Researcher: The surface this binder covers is a largely helical patch, mixing acidic and hydrophobic side chains, on 2-amino-4-hydroxy-6-hydroxymethyldihydropteridine pyrophosphokinase from Planctomycetaceae.

The target sequence is: MSEATSNRAYLALGSNISPETNLPAAAERLADYGSVIRVSTVWESRPVGDTNQANFLNAAMLLETPLSAEELKGVAIAEIEQNLGRVRDPQNKNAARTIDIDIALFNQDVLSVGENRIPDPEILTRPFLAVPLAELDPEYVHPTNGRTMRTIAEGLGDSSLIARADVRLSAC

The starting 76-residue minibinder is: NRNERLARLYERKHERQQELLERFKRERRERRRRFRRRGSDSDDDREQEEADLRPIEVAKRMLPVYQAKIDELRRQ

Predicted structure:
């Protein structure tokens, strides 16, 4: 019988540099820090703001972990992003963007980790975030909005998201 | 059986965390060696040394969590 706390972290993954490789690699490394309960479809989306950039692959993952949001961000996510971004040259900031991992939701908590807010405010505005999260847990009630993830994703409407069935994430 | 497959999954997670622990310890030793060569003991150096411990502490905490899951899945 464990007395340890187990947290439910809803993670958003995104990549536009070798994303068919980097997204599954990041999902595998996240499994080092907990149990991967569910993964979303991998979605292809257009980049926000700069339409000349390559399209992103985005997905979400539900991780059950003993780590706090601060430990997850400051240790696990930081290690994975650094390892996959692996450029020690200080002048190449773009290499650190091979994978972005964010904590979109954490339990039913309203938190700040550094400058990042949880729930992620972009849940309410971005289909590339809301749609995968709704796949993970459509009945999740947003703690400050009061709507389910299904309702939030449906309210954003049909986007130009394209399912990438050829890219698979592991649920372990 | 299904419990044994899950137990082997947690064994692989346990092995991965052991590898991470050894990597983080090695990286910390390397940074401490550079530290001593410079002879510096600034506030920034102390902050970095404390930050280097956090991943080690997380890995050390994950190992017994995975061992407990393995033991539970294999309980006779």
């Amino acid at each position: 019988m464990s007395e340890a706390t187990s947290n439910r972290a809803y993670l958003a993954l995104g990549s536009n540099i070798s994303p068919e490789t980097n997204l599954p690699a990041a999902a595998e490394r996240l499994a080092d820090y907990g149990s991967v309960i569910r993964v979303s479809t991998v979605w292809e989306s257009r980049p926000v703001g700069d339409t000349n950039q390559a399209n992103f692959l985005n997905a979400a993952m539900l991780l059950e972990t003993p780590l706090s949001a601060e430990e997850l961000k400051g240790v696990a996510i930081a290690e994975i992003e650094q390892n996959l971004g692996r450029v020690r040259d200080p002048q190449n900031k773009n290499a650190a963007r091979t994978i972005d991992i964010d904590i979109a939701l954490f339990n039913q908590d309203v938190l700040s980790v550094g400058e990042n807010r949880i729930p992620d405010p972009e849940i309410l505005t971005r289909p590339f975030l809301a749609v995968p999260l709704a796949e993970l847990d459509p009945e999740y009630v947003h703690p400050t909005n009061g709507r389910t993830m299904r309702t939030i994703a449906e309210g954003l409407g049909d986007s130009s998201l394209i399912a990438r069935a050829d890219v698979r994430l592991s649920a372990c | 059986n299904r419990n044994e497959r899950l137990a082997r999954l947690y064994e692989r997670k346990h092995e991965r965390q052991q590898e991470l622990l050894e990597r983080f310890k090695r990286e910390r030793r390397e940074r401490r060696r550079r530290f001593r060569r410079r002879g510096s003991d600034s506030d920034d150096d102390r902050e970095q040394e404390e930050a280097d411990l956090r991943p080690i502490e997380v890995a050390k905490r994950m190992l017994p969590v995975y061992q407990a899951k393995i033991d539970e899945l294999r309980r006779q």

Modeller: Two binder helices lie across that patch, which includes target D32, Y33, P66, L67, E71, V75 and E79. All structures and outcomes here are computed rather than measured, so real binding may differ. Each mutant is compared with its parent, the best design so far.

Researcher: Take M to L at position 62, in the binder's second helix, where methionine rests against target Y33, P66 and L67. I claim this mutant binds better. Agree or disagree?

Modeller: Agree, it is predicted to bind better, and it becomes the parent. Leucine keeps Y33 and P66 and adds no contact. Perhaps a less flexible hydrophobic side chain costs less to hold in place.

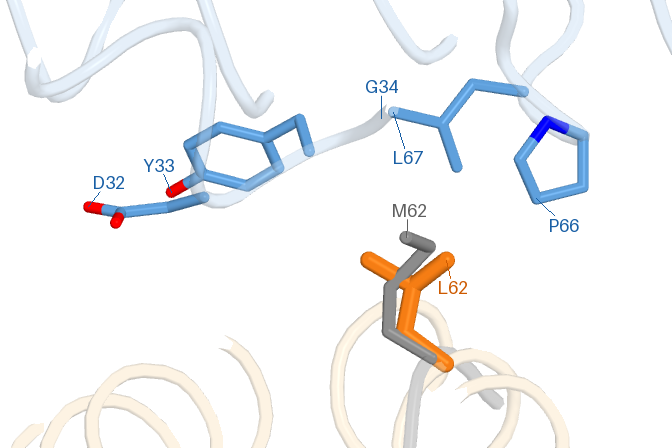
M to L at position 62 near target Y33, P66 and L67, with the old side chain gray, the new one orange and target residues blue. Dashes in these pictures mark polar contacts in a single prediction; the text follows the consensus of the predictions, so the two can differ.

Researcher: What's the verdict on R to L at position 16, R to E at 23, F to L at 24 and L to W at 62? In the first helix, the arginines pair with target D32 and E79, and phenylalanine lies against E79. Leucine 62 meets Y33 and P66.

Modeller: Unfavourable, with far weaker predicted binding and no reliable pose. Both salt bridges are given up, an acid could repel E79, and tryptophan may be too bulky, but the causes can't be separated.

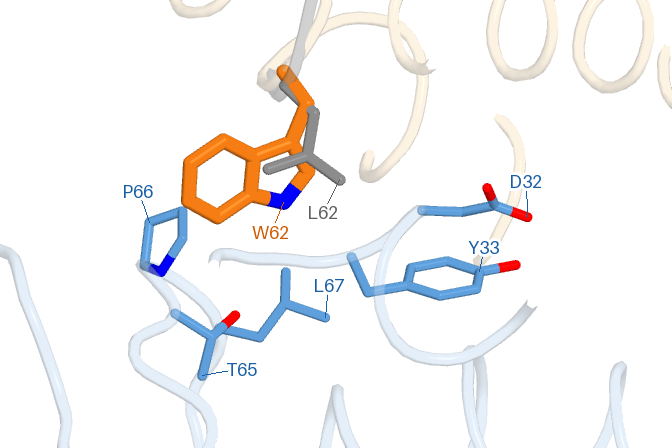
L to W at position 62, overlaid on the parent's pose near target Y33, P66 and L67.

Researcher: Say we engineer L to A at position 9, E to L at 49, V to I at 65 and Y to F at 66. Leucine 9 grazes target C172, 49 and 65 have no lasting contact, and the tyrosine hydrogen-bonds to the backbone of target D32 and G34. Gain, loss or no real change?

Modeller: A predicted gain, making this the parent. Isoleucine reaches target P66 and phenylalanine settles against Y33, while 9 and 49 stay clear. Added hydrophobic packing may outweigh the lost hydrogen bonds, including binder Y10's to target S35, though no substitution earns individual credit.

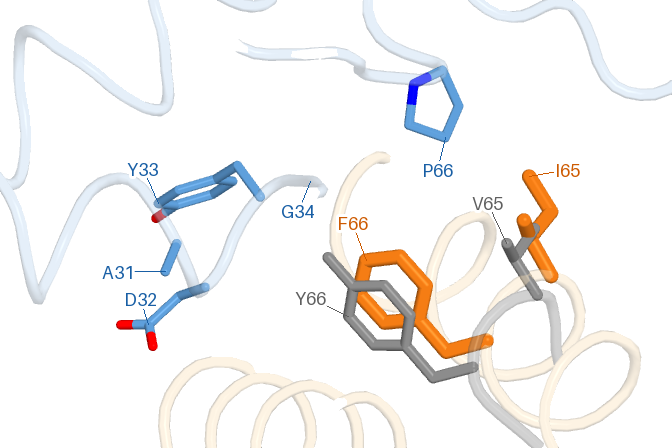
Y to F at position 66 and V to I at 65, near target D32, Y33, G34 and P66.

Researcher: What's the likely effect of Q to M at position 17, L to Y at 20, P to Y at 55 and F to E at 66? Glutamine hydrogen-bonds to the target's D32 backbone and, like phenylalanine, contacts Y33. Leucine skims Y33 and E79, and proline skims V75.

Modeller: Likely a loss in binding, even though tyrosines 20 and 55 hydrogen-bond to target D32 and Y33 respectively. Methionine loses the backbone bond, and glutamate replaces ring packing with a negative charge near D32. Those costs may dominate.

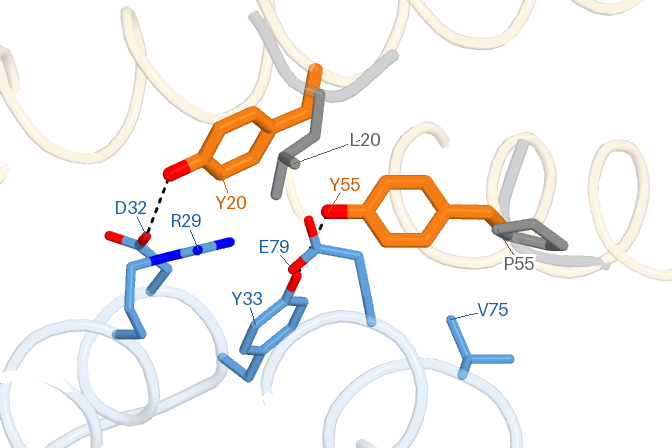
P to Y at position 55 and L to Y at 20, near target D32, Y33, V75 and E79.

Researcher: Is P to A at position 55, where proline only brushes target V75, predicted to improve on the parent?

Modeller: No, it comes out roughly equal, so the parent stays. Alanine brushes V75 too, suggesting little depends on the proline ring.

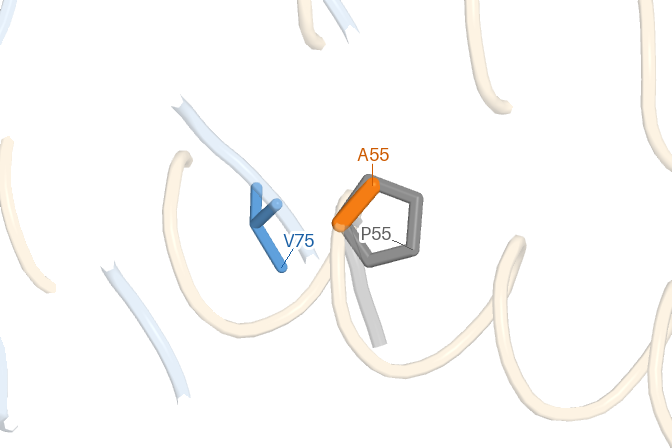
P to A at position 55, beside target V75.

Researcher: Consider L to M at position 20, P to L at 55, R to M at 61 and F to M at 66. The first two touch the target lightly, arginine pairs with its E71, and phenylalanine rests on Y33. Does this mutant hold on as well?

Modeller: No, it is predicted to hold on far less well, with no dependable pose. Removing a salt bridge and an aromatic contact together is a plausible cause.

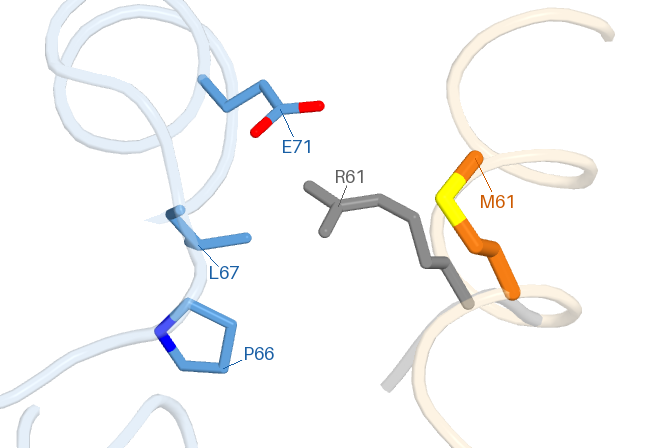
R to M at position 61, overlaid on the parent's pose near target P66, L67 and E71.

Researcher: Arginine 54 just reaches target V75. My claim is that R to L at position 54 beats the parent. Agree?

Modeller: Disagree; predicted binding is about equal. Leucine and the neighbouring binder proline both nestle against V75, but that extra packing apparently adds little.

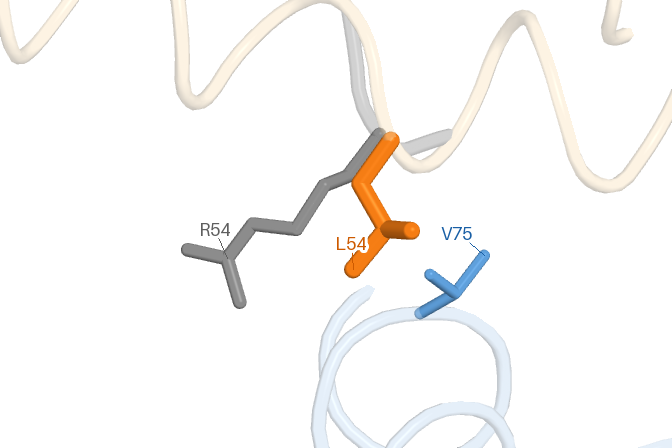
R to L at position 54, beside target V75.

Researcher: And the verdict on Y to F at position 10, which now only grazes target S35?

Modeller: Neutral, with predicted binding essentially unchanged. Phenylalanine grazes S35 as well. The parent already lacks the hydrogen bond there, so the hydroxyl is probably dispensable.

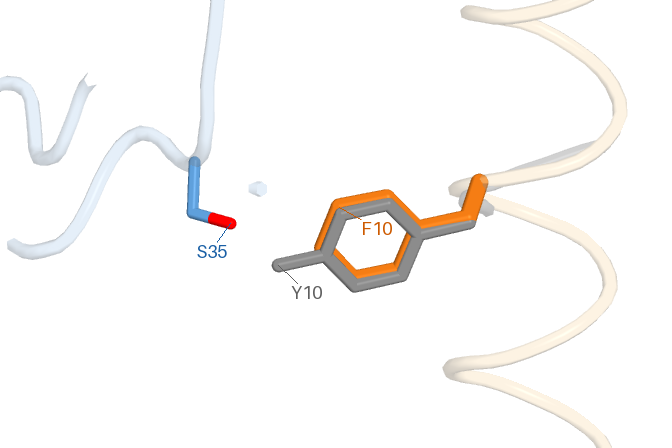
Y to F at position 10, beside target S35.

Researcher: Suppose we put in K to Q at position 60, a second-helix site with no stable target contact. Gain, loss or neither?

Modeller: No real change is expected. Glutamine also stays clear, so the lost charge probably goes unnoticed by the target.

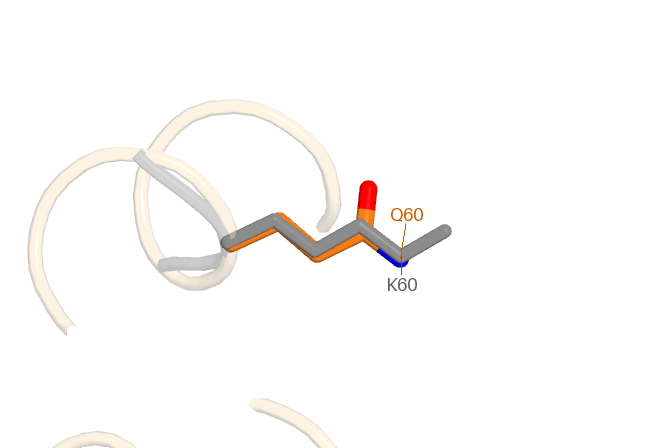
K to Q at position 60, with no target residue close enough to draw.

Researcher: What would E to Q at position 27 do? That first-helix glutamate has no regular partner on the target.

Modeller: Likely nothing much to binding. The amide is similar in size and finds no partner either.

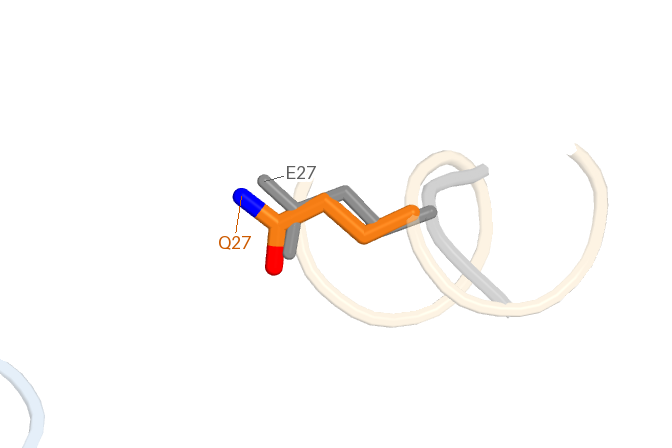
E to Q at position 27, with no target residue close enough to draw.

Researcher: Is Q to G at position 67 an improvement? This binder glutamine makes no lasting target contact.

Modeller: No, the prediction is roughly level. Glycine makes no contact and can loosen a helix, while elsewhere binder R54 gains a salt bridge to target E70. Neither shows as a net effect.

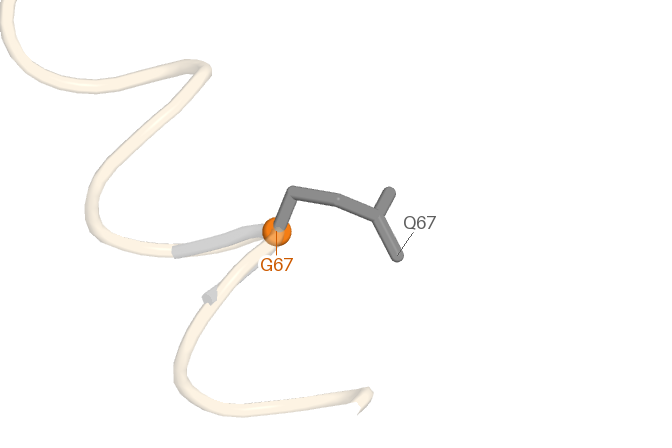
Q to G at position 67, with no target residue close enough to draw.

Researcher: Does the grip survive Y to L at position 10, F to H at 24, V to R at 58 and F to H at 66? Tyrosine skims target S35, the phenylalanines lie against E79 and Y33, and valine sits among L67, E71 and V75.

Modeller: No, the modelled hold is far weaker and the placement uncertain. Three hydrophobic contact residues turn polar at once, and arginine may fit poorly in valine's space.

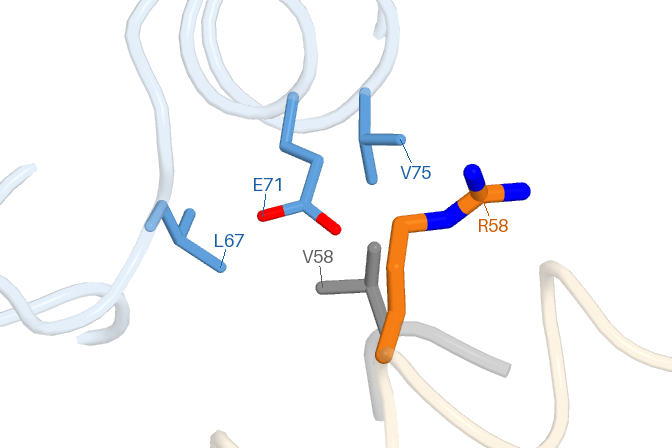
V to R at position 58, overlaid on the parent's pose near target L67, E71 and V75.

Researcher: Take R to N at position 16, F to Y at 24, V to G at 58 and L to K at 62. The originals contact target D32, E79, the L67–V75 patch, and P66 with L67, respectively. I claim this mutant is better. Agree?

Modeller: Disagree; it is predicted to be about equal, but in a different pose. Positions 16 and 24 disengage, and glycine only skims target Y33 and V75. Lysine lies along D32 and Y33 and pairs with E79, which may compensate. That says little about these substitutions in the parent's pose.

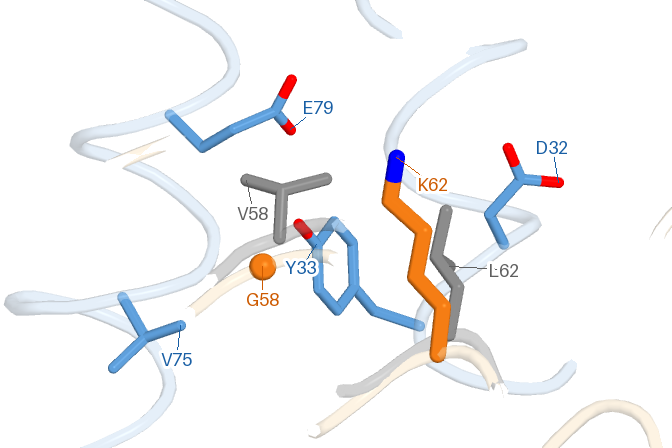
L to K at position 62 and V to G at 58, with the parent overlaid on the mutant's pose near target D32, Y33, V75 and E79.

Researcher: What's your verdict on R to N at position 16, L to H at 20, F to R at 24 and L to A at 62? Arginine pairs with target D32, leucine 20 brushes Y33 and E79, phenylalanine covers E79, and leucine 62 meets P66 and L67.

Modeller: Unfavourable: predicted binding is far weaker, and no pose is trustworthy. The previous mutant shares asparagine 16, so context matters. Here, lost packing at 24 and 62 may go uncompensated.

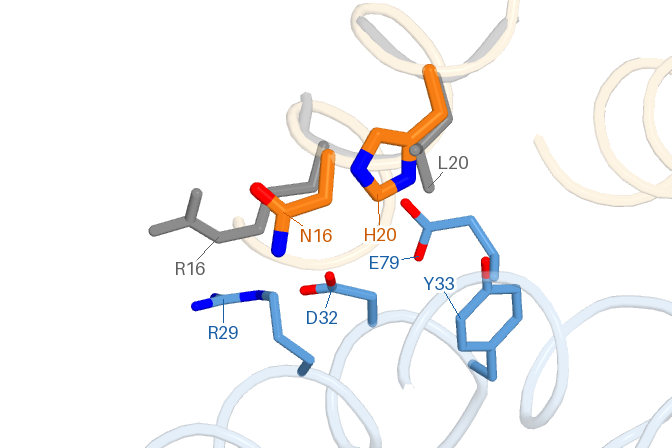
R to N at position 16 and L to H at 20, overlaid on the parent's pose near target D32, Y33 and E79.

Researcher: Say we make L to R at position 6, A to L at 7, R to Q at 23 and F to Y at 66. The first two sit off the interface, arginine 23 pairs with target E79, and phenylalanine contacts Y33. Gain, loss or no change?

Modeller: A large predicted loss. Tyrosines 66 and 10 recover their hydrogen bonds, and 6 and 7 stay clear. However, the E79 salt bridge goes, and binder K13 loses its packing on target G34 and its bond to C172. These losses may contribute, though the contacts don't fully explain so large a drop.

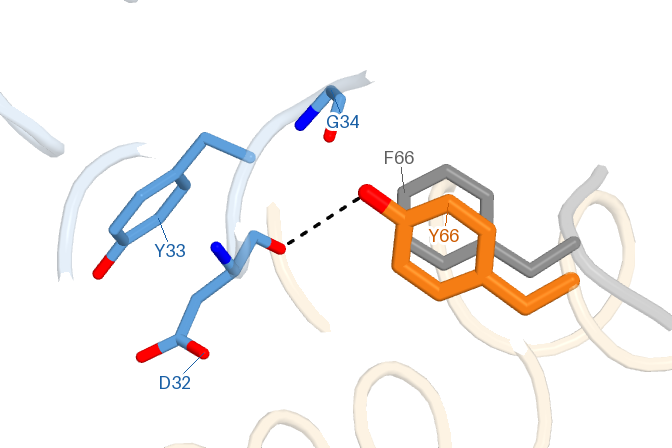
F to Y at position 66, near target D32, Y33 and G34.

Researcher: What should we expect from F to L at position 24 alone, where the ring lies against target E79?

Modeller: Likely a loss in binding. Leucine makes no lasting contact, and binder L62 also slips off target L67. The larger ring probably reaches the glutamate's hydrocarbon stem where leucine cannot.

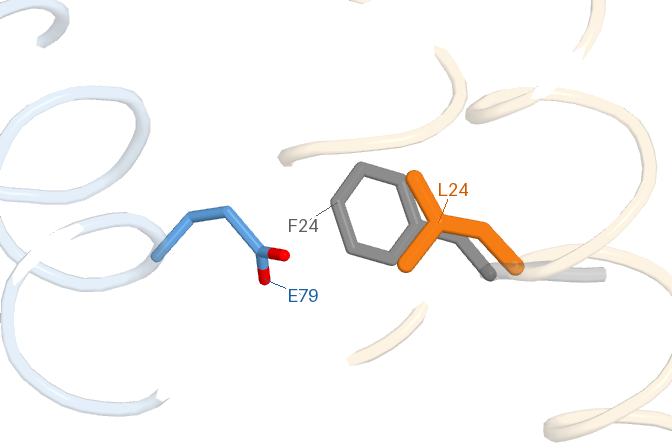
F to L at position 24, beside target E79.

Researcher: Is R to Q at position 23, with L to D at 49, R to L at 54 and P to A at 55, an improvement? Arginine 23 pairs with target E79, 49 has no stable contact, and 54 and 55 skim V75.

Modeller: No, a predicted step backward. Both 54 and 55 now sit against V75, but the E79 salt bridge is gone. Since the substitutions at 54 and 55 are each neutral alone, I suspect that lost bridge, though aspartate 49 could contribute.

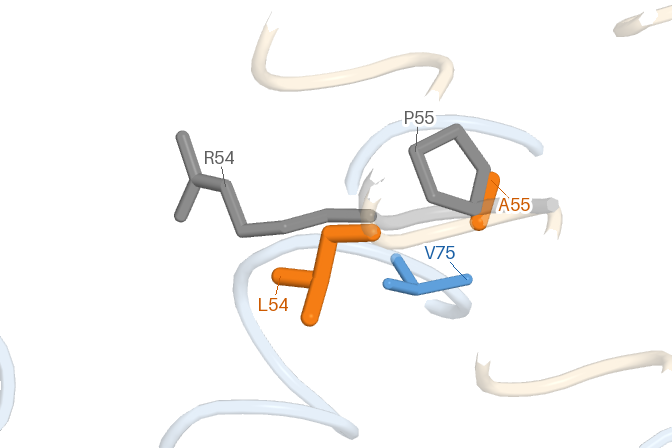
R to L at position 54 and P to A at 55, beside target V75.

Researcher: Which design comes out best overall?

Modeller: The current parent, carrying L to A at position 9, E to L at 49, M to L at 62, V to I at 65 and Y to F at 66. It is predicted to bind far better than the starting design, with a confidently modelled interface.

Its sequence is: NRNERLARAYERKHERQQELLERFKRERRERRRRFRRRGSDSDDDREQLEADLRPIEVAKRLLPIFQAKIDELRRQ

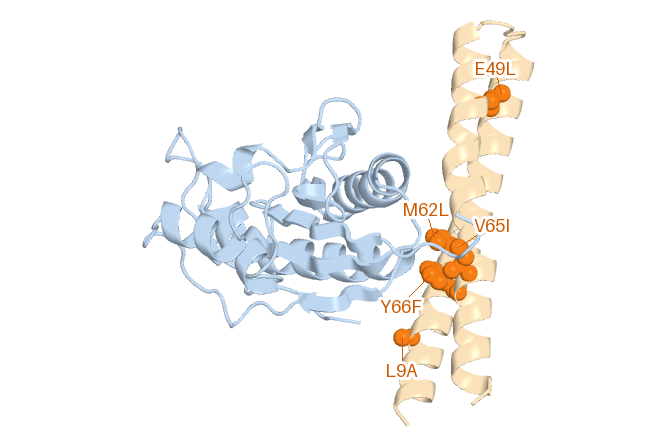
The final complex, with the target pale blue, the binder pale orange and side chains that differ from the start as orange spheres.

Researcher: So what does this target want from a binder?

Modeller: The predictions favour hydrophobic packing flanked by positive charges. Binder V58, L62, I65 and F66 cover target Y33, P66, L67 and V75, with aliphatic side chains at the first three and a ring at the last. Binder R16, R23 and R61 pair with target D32, E79 and E71, while K13 and Q17 donate hydrogen bonds to the target backbone around A31 to G34.

Single substitutions support leucine over methionine at 62 and phenylalanine over leucine at 24; the other preferences rest on contacts and combined changes. Positions 10, 27, 54, 55, 60 and 67 tolerate the substitutions made singly there. The predictions argue against placing acids near target D32 or E79, shrinking the ring at 24, or giving up salt bridges and core packing for extra contacts elsewhere.